A glutamine on one helix of the target holds the nanobody by its backbone, forming hydrogen bonds with the CDR3 loop while a binder leucine rests against it. The target is the RGS domain of roco10, a probable inactive serine/threonine-protein kinase from Dictyostelium discoideum. All structures and binding effects here are computed rather than measured, so they may be mistaken.

Target sequence: MVVLNNKQSTTYKAFYTHMQSEFNEENLMFYEAIKTFKSLPNQTPDDREIIKIQSKKIYQVFIGENAPKEINLPFLLKKELKNKIDFPDGPSVTVFNDTLTFVISSIEDSFHRFKFTVPTTNKNG

Starting nanobody (VHH): EVQLLESGGGLVQPGGSLRLSCAASGFPFNLYTMSWVRQAPGKGPEWVSGIDVIDGSTYYADSVQGRFTISRDNSKNTLYLQMNSLRAEDTAVYYCARLNLLIFVPRLALRYIDSRGQGTLVTVSS

The predicted pose of the binder on its target:
Amino acid sequence: MVVLNNKQSTTYKAFYTHMQSEFNEENLMFYEAIKTFKSLPNQTPDDREIIKIQSKKIYQVFIGENAPKEINLPFLLKKELKNKIDFPDGPSVTVFNDTLTFVISSIEDSFHRFKFTVPTTNKNG
Amino acid sequence: EVQLLESGGGLVQPGGSLRLSCAASGFPFNLYTMSWVRQAPGKGPEWVSGIDVIDGSTYYADSVQGRFTISRDNSKNTLYLQMNSLRAEDTAVYYCARLNLLIFVPRLALRYIDSRGQGTLVTVSS
Repeated sequence: MVVLNNKQSTTYKAFYTHMQSEFNEENLMFYEAIKTFKSLPNQTPDDREIIKIQSKKIYQVFIGENAPKEINLPFLLKKELKNKIDFPDGPSVTVFNDTLTFVISSIEDSFHRFKFTVPTTNKNG
Repeated sequence: EVQLLESGGGLVQPGGSLRLSCAASGFPFNLYTMSWVRQAPGKGPEWVSGIDVIDGSTYYADSVQGRFTISRDNSKNTLYLQMNSLRAEDTAVYYCARLNLLIFVPRLALRYIDSRGQGTLVTVSS
């Protein structure tokens, strides 16, 4: 998504505010968290431990039981994620890729409404 | 492009106070874990403080605990470091840093800095 890679934080802030007005900012937060997670190096044992720690936190915050920023996912996908995150060797940085697919379509729908309903934003972005 | 612009450094006497600011642009500031890192003359970098993106938890190096306070204002895209009871050993260039982490991990923080500013000099001297 072009807005998510934008060089102007003002346009991104406007879109984030739009997502909040739709009670949908958790999906954008999740998207950005996965972007950060996928960029983690995996060259050392410390890197692997970091990947484990970060993946468990992502699950706790966005997916698991009583998640404070819960995103809407099928139960089977949640179960599959938990199993992969809990592997003794830990997950790969790609573990959330299938989950991301569910989230991206919702973000794109919201961006379409944002772009359609804010003509002056197009001139800035 | 990511930009991090520190300000607020200067010359201050022992026991004095300073407030550092870091203006962030070019990325969604409210979605990143941030840190203050310092480098004293002739020494390697050391992390000073961090603030998690996920829940806003704050972290402090033992050498500054109780004297420094990290905060962020997401509406202004600004990170702050309030430094009180300054000592000569606090003399350093202070850098604002963006971390490639969701949870600040003190032991490994320096390894996961993906962007930092040009720094602002703090000199504590009588």

Residues are numbered sequentially along each chain, with no antibody numbering scheme. Each design is made from and compared with the template, the best design so far.

## Design 1: I103G

Binder I103, in CDR3, leans on target K57 and hydrogen-bonds through its backbone to target Q54. With glycine here, the design is expected to be a weaker binder.

The backbone bond survives and binder D52 gains a salt bridge to K57, but the packing on K57 disappears, as does that of binder L101 on target I50. Glycine probably costs both contact surface and loop rigidity.

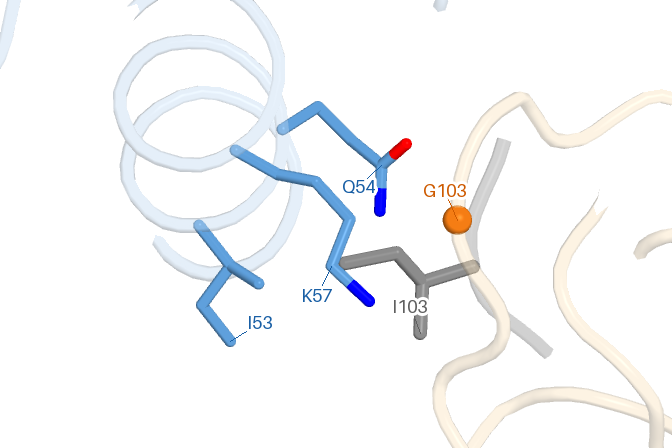
I103G near target I53, Q54 and K57, with the old side chain gray, the new one orange and target residues blue. Each close-up shows one of several predicted models, with close polar atoms joined by dashes; the text goes by what most predictions agree on, which may be fewer bonds.

## Design 2: N30G

In CDR1, binder N30 only grazes target Y16. Swapping it for glycine leaves predicted binding about the same.

G30 has no lasting contact, and there was apparently little to lose. The template stays as it is.

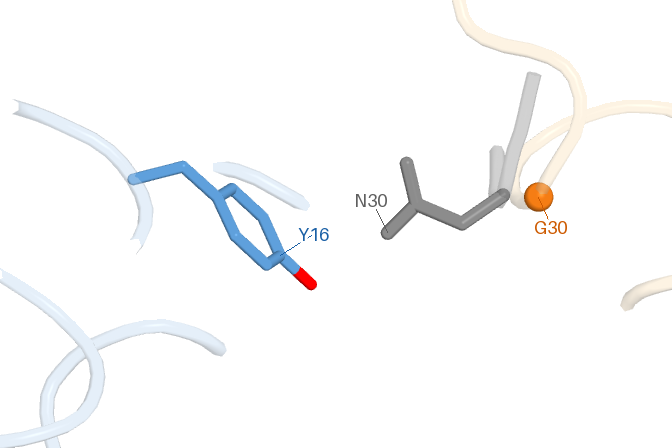
N30G beside target Y16.

## Design 3: N100D and R111K

Both swaps fall in CDR3, where N100 hydrogen-bonds to target S39 and R111 forms a salt bridge with target D47. The result is expected to be a weaker binder.

D100 merely brushes target S39 and L40, K111 pairs with target D46 instead, and binder L101 leaves target Q54. Even similar side chains seem able to upset the polar geometry here, though either swap could be responsible.

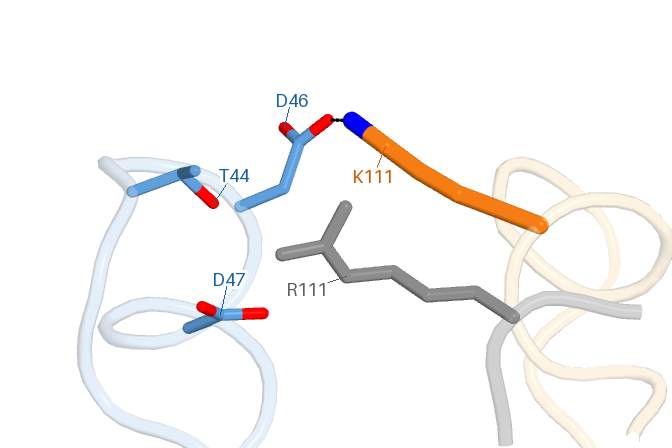
R111K with target T44, D46 and D47.

## Design 4: I54E and L108V

Binder I54, in CDR2, sits against target K57 and V61, while L108, in CDR3, lies on target D46 and I50. Changing them to glutamate and valine is expected to give a weaker binder.

E54 now meets target M29, V108 reaches only I50, and binder L101 loses I50. A charge near nonpolar residues may be costly, and so may the shorter reach of valine.

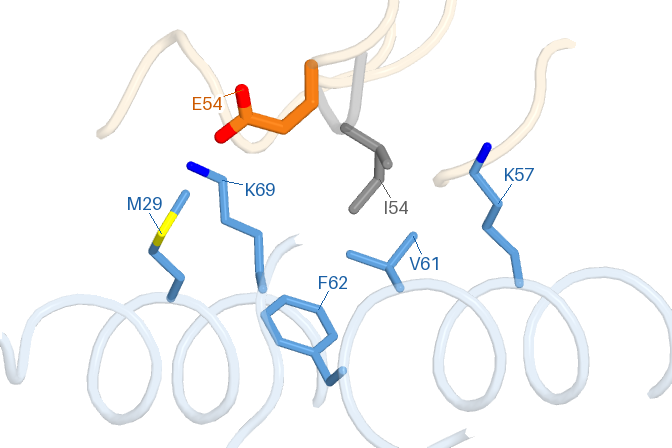
I54E among target M29, K57, V61 and F62.

## Design 5: Y112L

The binder's Y112, in CDR3, covers target L40, P41 and I50 and hydrogen-bonds to target D47. The leucine version is expected to be a weaker binder.

L112 finds no stable partner and the nanobody shifts, with binder L31 meeting target K7 and L101 leaving I50. Tyrosine likely anchors this end by combining a broad ring with a hydroxyl, neither of which leucine offers.

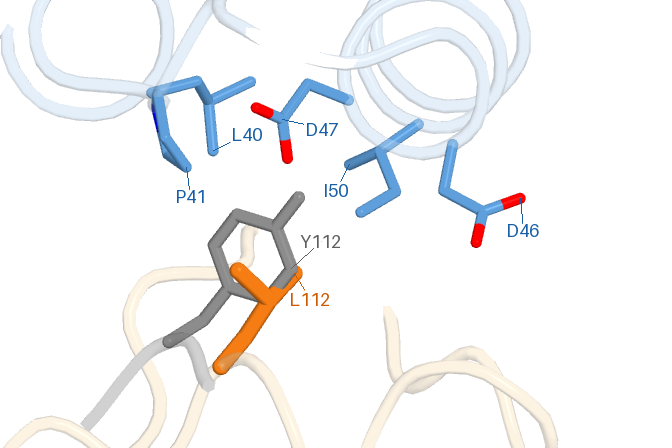
Y112L with target L40, P41, D47 and I50.

## Design 6: L31F

Binder L31, in CDR1, nestles against target Y12, M29 and E32. With phenylalanine in its place, the design is expected to be a stronger binder and becomes the template.

F31 keeps those partners and adds target Y16, while the backbone of binder F27 gains a hydrogen bond to target Q8. The larger ring plausibly fills this tyrosine-lined patch more fully.

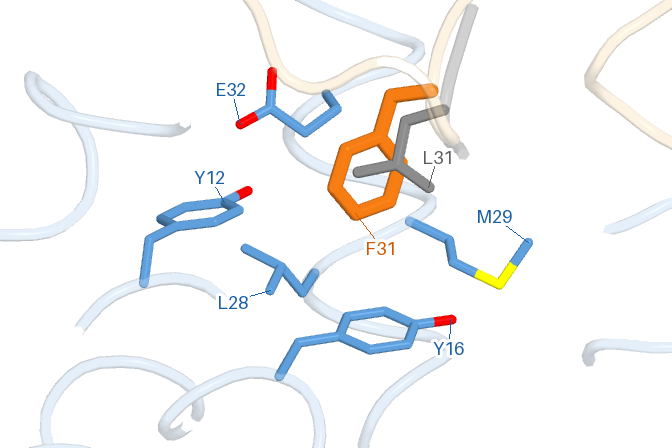
L31F among target Y12, Y16, M29 and E32.

## Design 7: I54F and I103T

In this template, binder I54 touches target K57, I58, V61 and F62. Binder I103 touches target I53 and K57, with its backbone bonded to Q54. Together the swaps are expected to make a stronger binder, and both are carried forward.

F54 settles on target M29 and F62, natural partners for an aromatic ring. T103 keeps the Q54 bond and K57 contact, and binder D52 gains a salt bridge to K57. That bridge also appeared with G103, so removing isoleucine may allow it to form. The credit cannot be divided between the swaps.

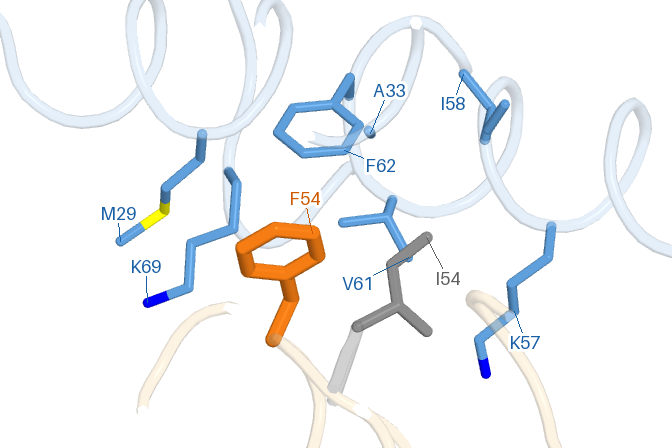
I54F with target M29, K57, I58, V61 and F62.

## Design 8: D52S and T103I

Binder D52, in CDR2, pairs with target K57, and T103 contacts the same lysine and target Q54. Putting in serine and restoring isoleucine is expected to yield a weaker binder.

S52 makes no sustained contact, while I103 has the same partners as threonine. Binder V105 also loses target I53, and R111 its bridge to target D46. The missing charge at position 52 is a likely cause, though it is not tested alone.

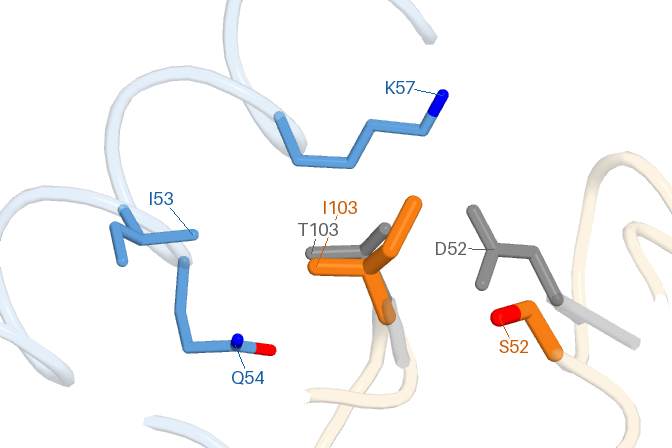
T103I and D52S near target I53, Q54 and K57.

## Design 9: G26Q

Binder G26, in CDR1, has no consistent target contact in this template. With glutamine, the design is expected to bind about as well, and the swap is not kept.

Q26 just skims target Q8, and binder Y112 loses its contact with target L40. The new side chain is probably too peripheral to matter much.

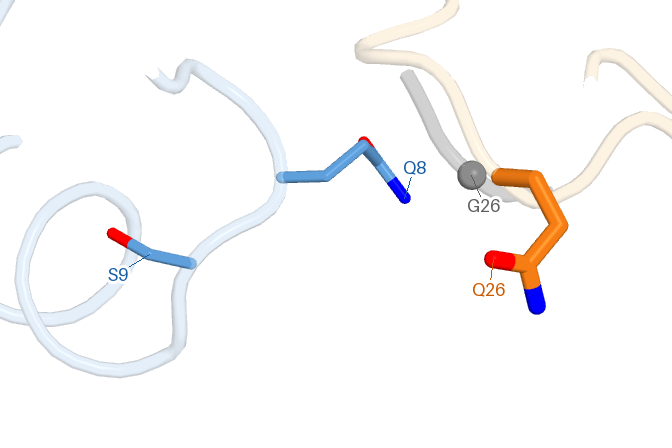
G26Q beside target Q8 and S9.

## Design 10: F31P and R107H

Binder F31 lies among target Y12, Y16, M29 and E32, while R107, in CDR3, forms a salt bridge with target D46. A weaker binder is expected from this pair of swaps.

P31 falls out of contact, and H107 trades the bridge for a hydrogen bond to target E49. Binder F29 and N30 pick up target Y16 and K7, respectively, apparently too little to offset the losses.

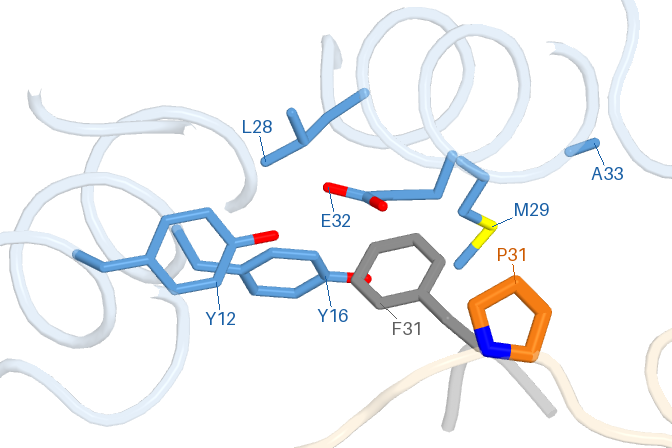
F31P with target Y12, Y16, M29 and E32.

## Design 11: P28L and N30I

In CDR1, binder P28 has no persistent contact in this template, and N30 only just reaches target Y16. With leucine and isoleucine, the design is expected to be a stronger binder, and it becomes the template.

Binder L28 lies against target K7, Y12 and K13, and I30 rests on Y16. Together they seem to extend the nonpolar contact around F31, using tyrosine rings and the hydrocarbon stems of lysines.

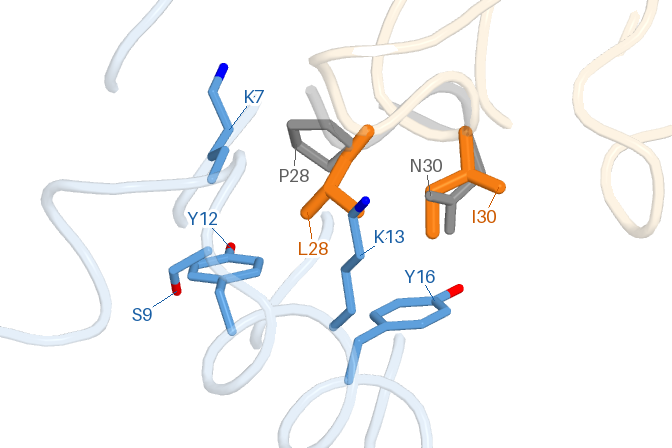
P28L and N30I with target K7, Y12, K13 and Y16.

## Design 12: L108S

Binder L108 lies on target D46 and I50. The serine version is expected to be neither a stronger nor a weaker binder, so leucine stays.

S108 scarcely reaches I50, binder L101 loses I50, and binder R107 and R111 lose their bridges to D46. Meanwhile, binder F27 and Y32 gain contacts with target Q8 and K7. These might compensate, but the contacts do not clearly explain the tie.

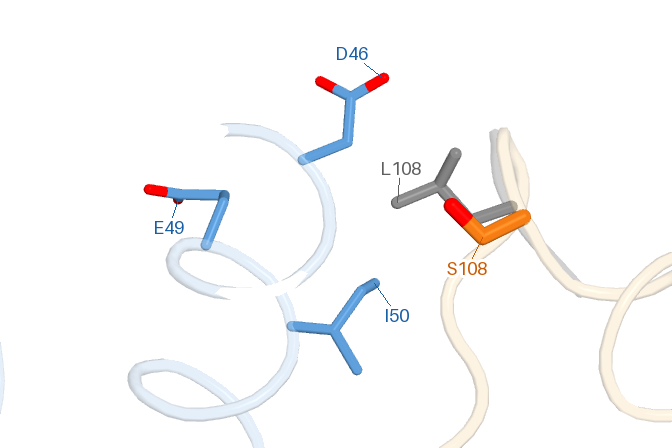
L108S near target D46, E49 and I50.

## Design 13: L28W and R107Y

Binder L28 touches target K7, Y12 and K13, and R107 now bridges target D46 and E49. Making both aromatic is expected to produce a weaker binder.

W28 sits on target Y12 and Y16 but gives up the lysines. Y107 only brushes target E49 and I53, and binder L101 loses target I50. Lost charge pairing, an oversized tryptophan or both could be to blame.

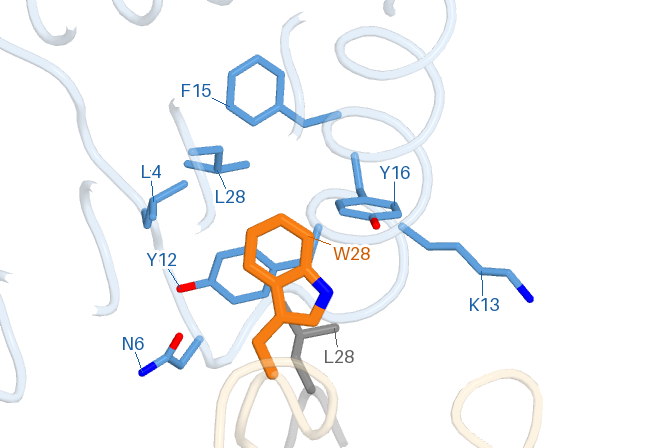
L28W among target Y12, K13 and Y16.

## Design 14: F31Y and T103I

Binder F31, against target Y12, Y16, M29 and E32, gains a hydroxyl. T103, by target Q54 and K57, returns to isoleucine. This design is expected to be a far weaker binder.

Y31 keeps M29 and E32 but exchanges its packing on the tyrosines for a hydrogen bond to Y12. I103 keeps threonine's contacts, yet binder D52 loses its bridge to K57, again suggesting that isoleucine disfavors it. Binder L28 and D55 also lose target K13 and V61. The hydroxyl may fit this patch poorly, but both swaps could contribute.

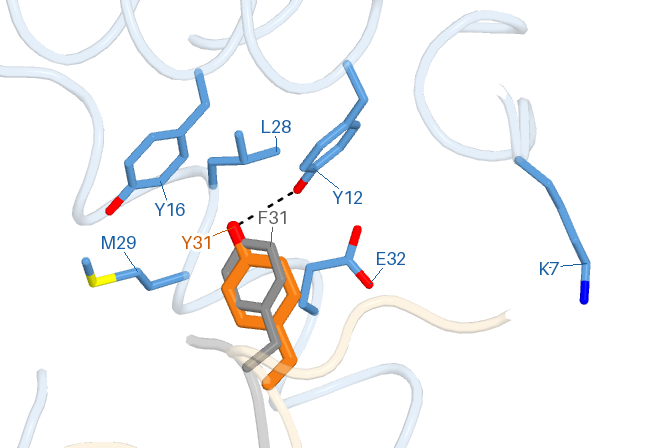
F31Y with target Y12, Y16, M29 and E32.

## Design 15: L101N and T103E

In CDR3, binder L101 rests on target I50 and Q54, and T103 contacts target Q54 and K57. With asparagine and glutamate, a far weaker binder is expected.

N101 hydrogen-bonds instead to target T36 and the backbone of target E32, while E103 retains threonine's contacts. Binder F54 moves from target M29 toward I58 and V61, and L102 gains target L40. Binder D55 loses V61, and N100 its bond to target S39. The new polar bonds probably fail to repay the lost leucine packing, although the added charge may also hurt.

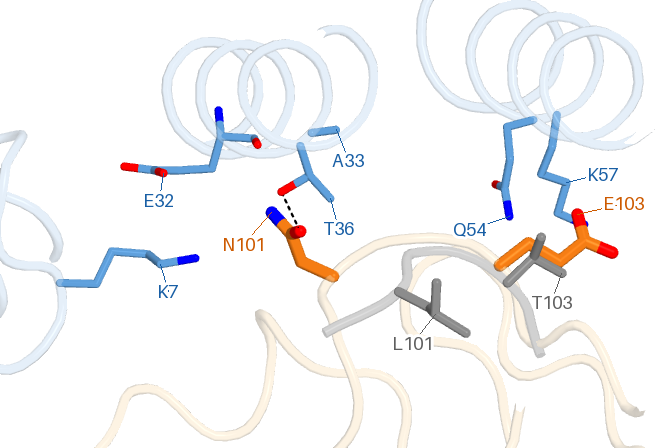
L101N and T103E near target E32, T36, Q54 and K57, with the old binder laid onto the new pose.

## What the predictions favor

The best overall is design 11, which carries P28L, N30I, L31F, I54F and I103T. It is expected to be a far stronger binder than the start, and its interface is modelled with confidence.

Final sequence: EVQLLESGGGLVQPGGSLRLSCAASGFLFIFYTMSWVRQAPGKGPEWVSGIDVFDGSTYYADSVQGRFTISRDNSKNTLYLQMNSLRAEDTAVYYCARLNLLTFVPRLALRYIDSRGQGTLVTVSS

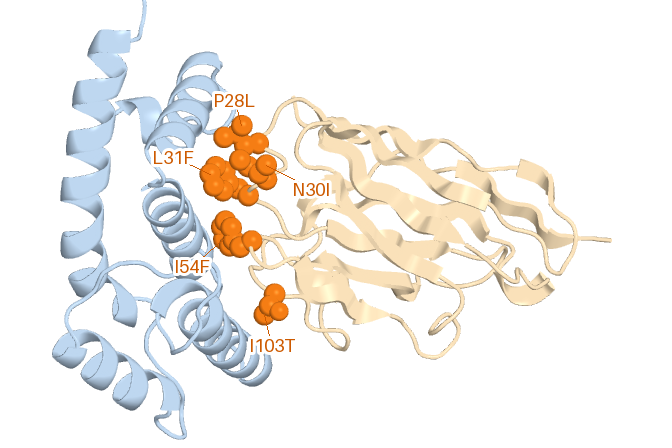
The final complex, with the target pale blue, the binder pale orange and side chains that differ from the start as orange spheres.

In CDR1, the predictions favor nonpolar side chains over target Y12 and Y16: phenylalanine at 31, the only gain traced to a single swap, alongside leucine at 28 and isoleucine at 30. In CDR2, they favor phenylalanine at 54 against target M29 and F62, and aspartate at 52 facing target K57.

In CDR3, they favor leucine at 101 and threonine at 103, whose backbone joins that of L102 in bonding to target Q54. Binder N100 supplies a hydrogen bond to target S39, arginines at 107 and 111 meet the acidic stretch around target D46, and tyrosine at 112 appears to anchor the loop. Binder positions 26 and 108 look more tolerant.

The predictions argue against glycine at 103 and leucine at 112. With less certainty, since these swaps came in pairs, they also discourage proline or tyrosine at 31, tryptophan at 28, polar replacements at 54 or 101, and removing the charge at 52 or 107.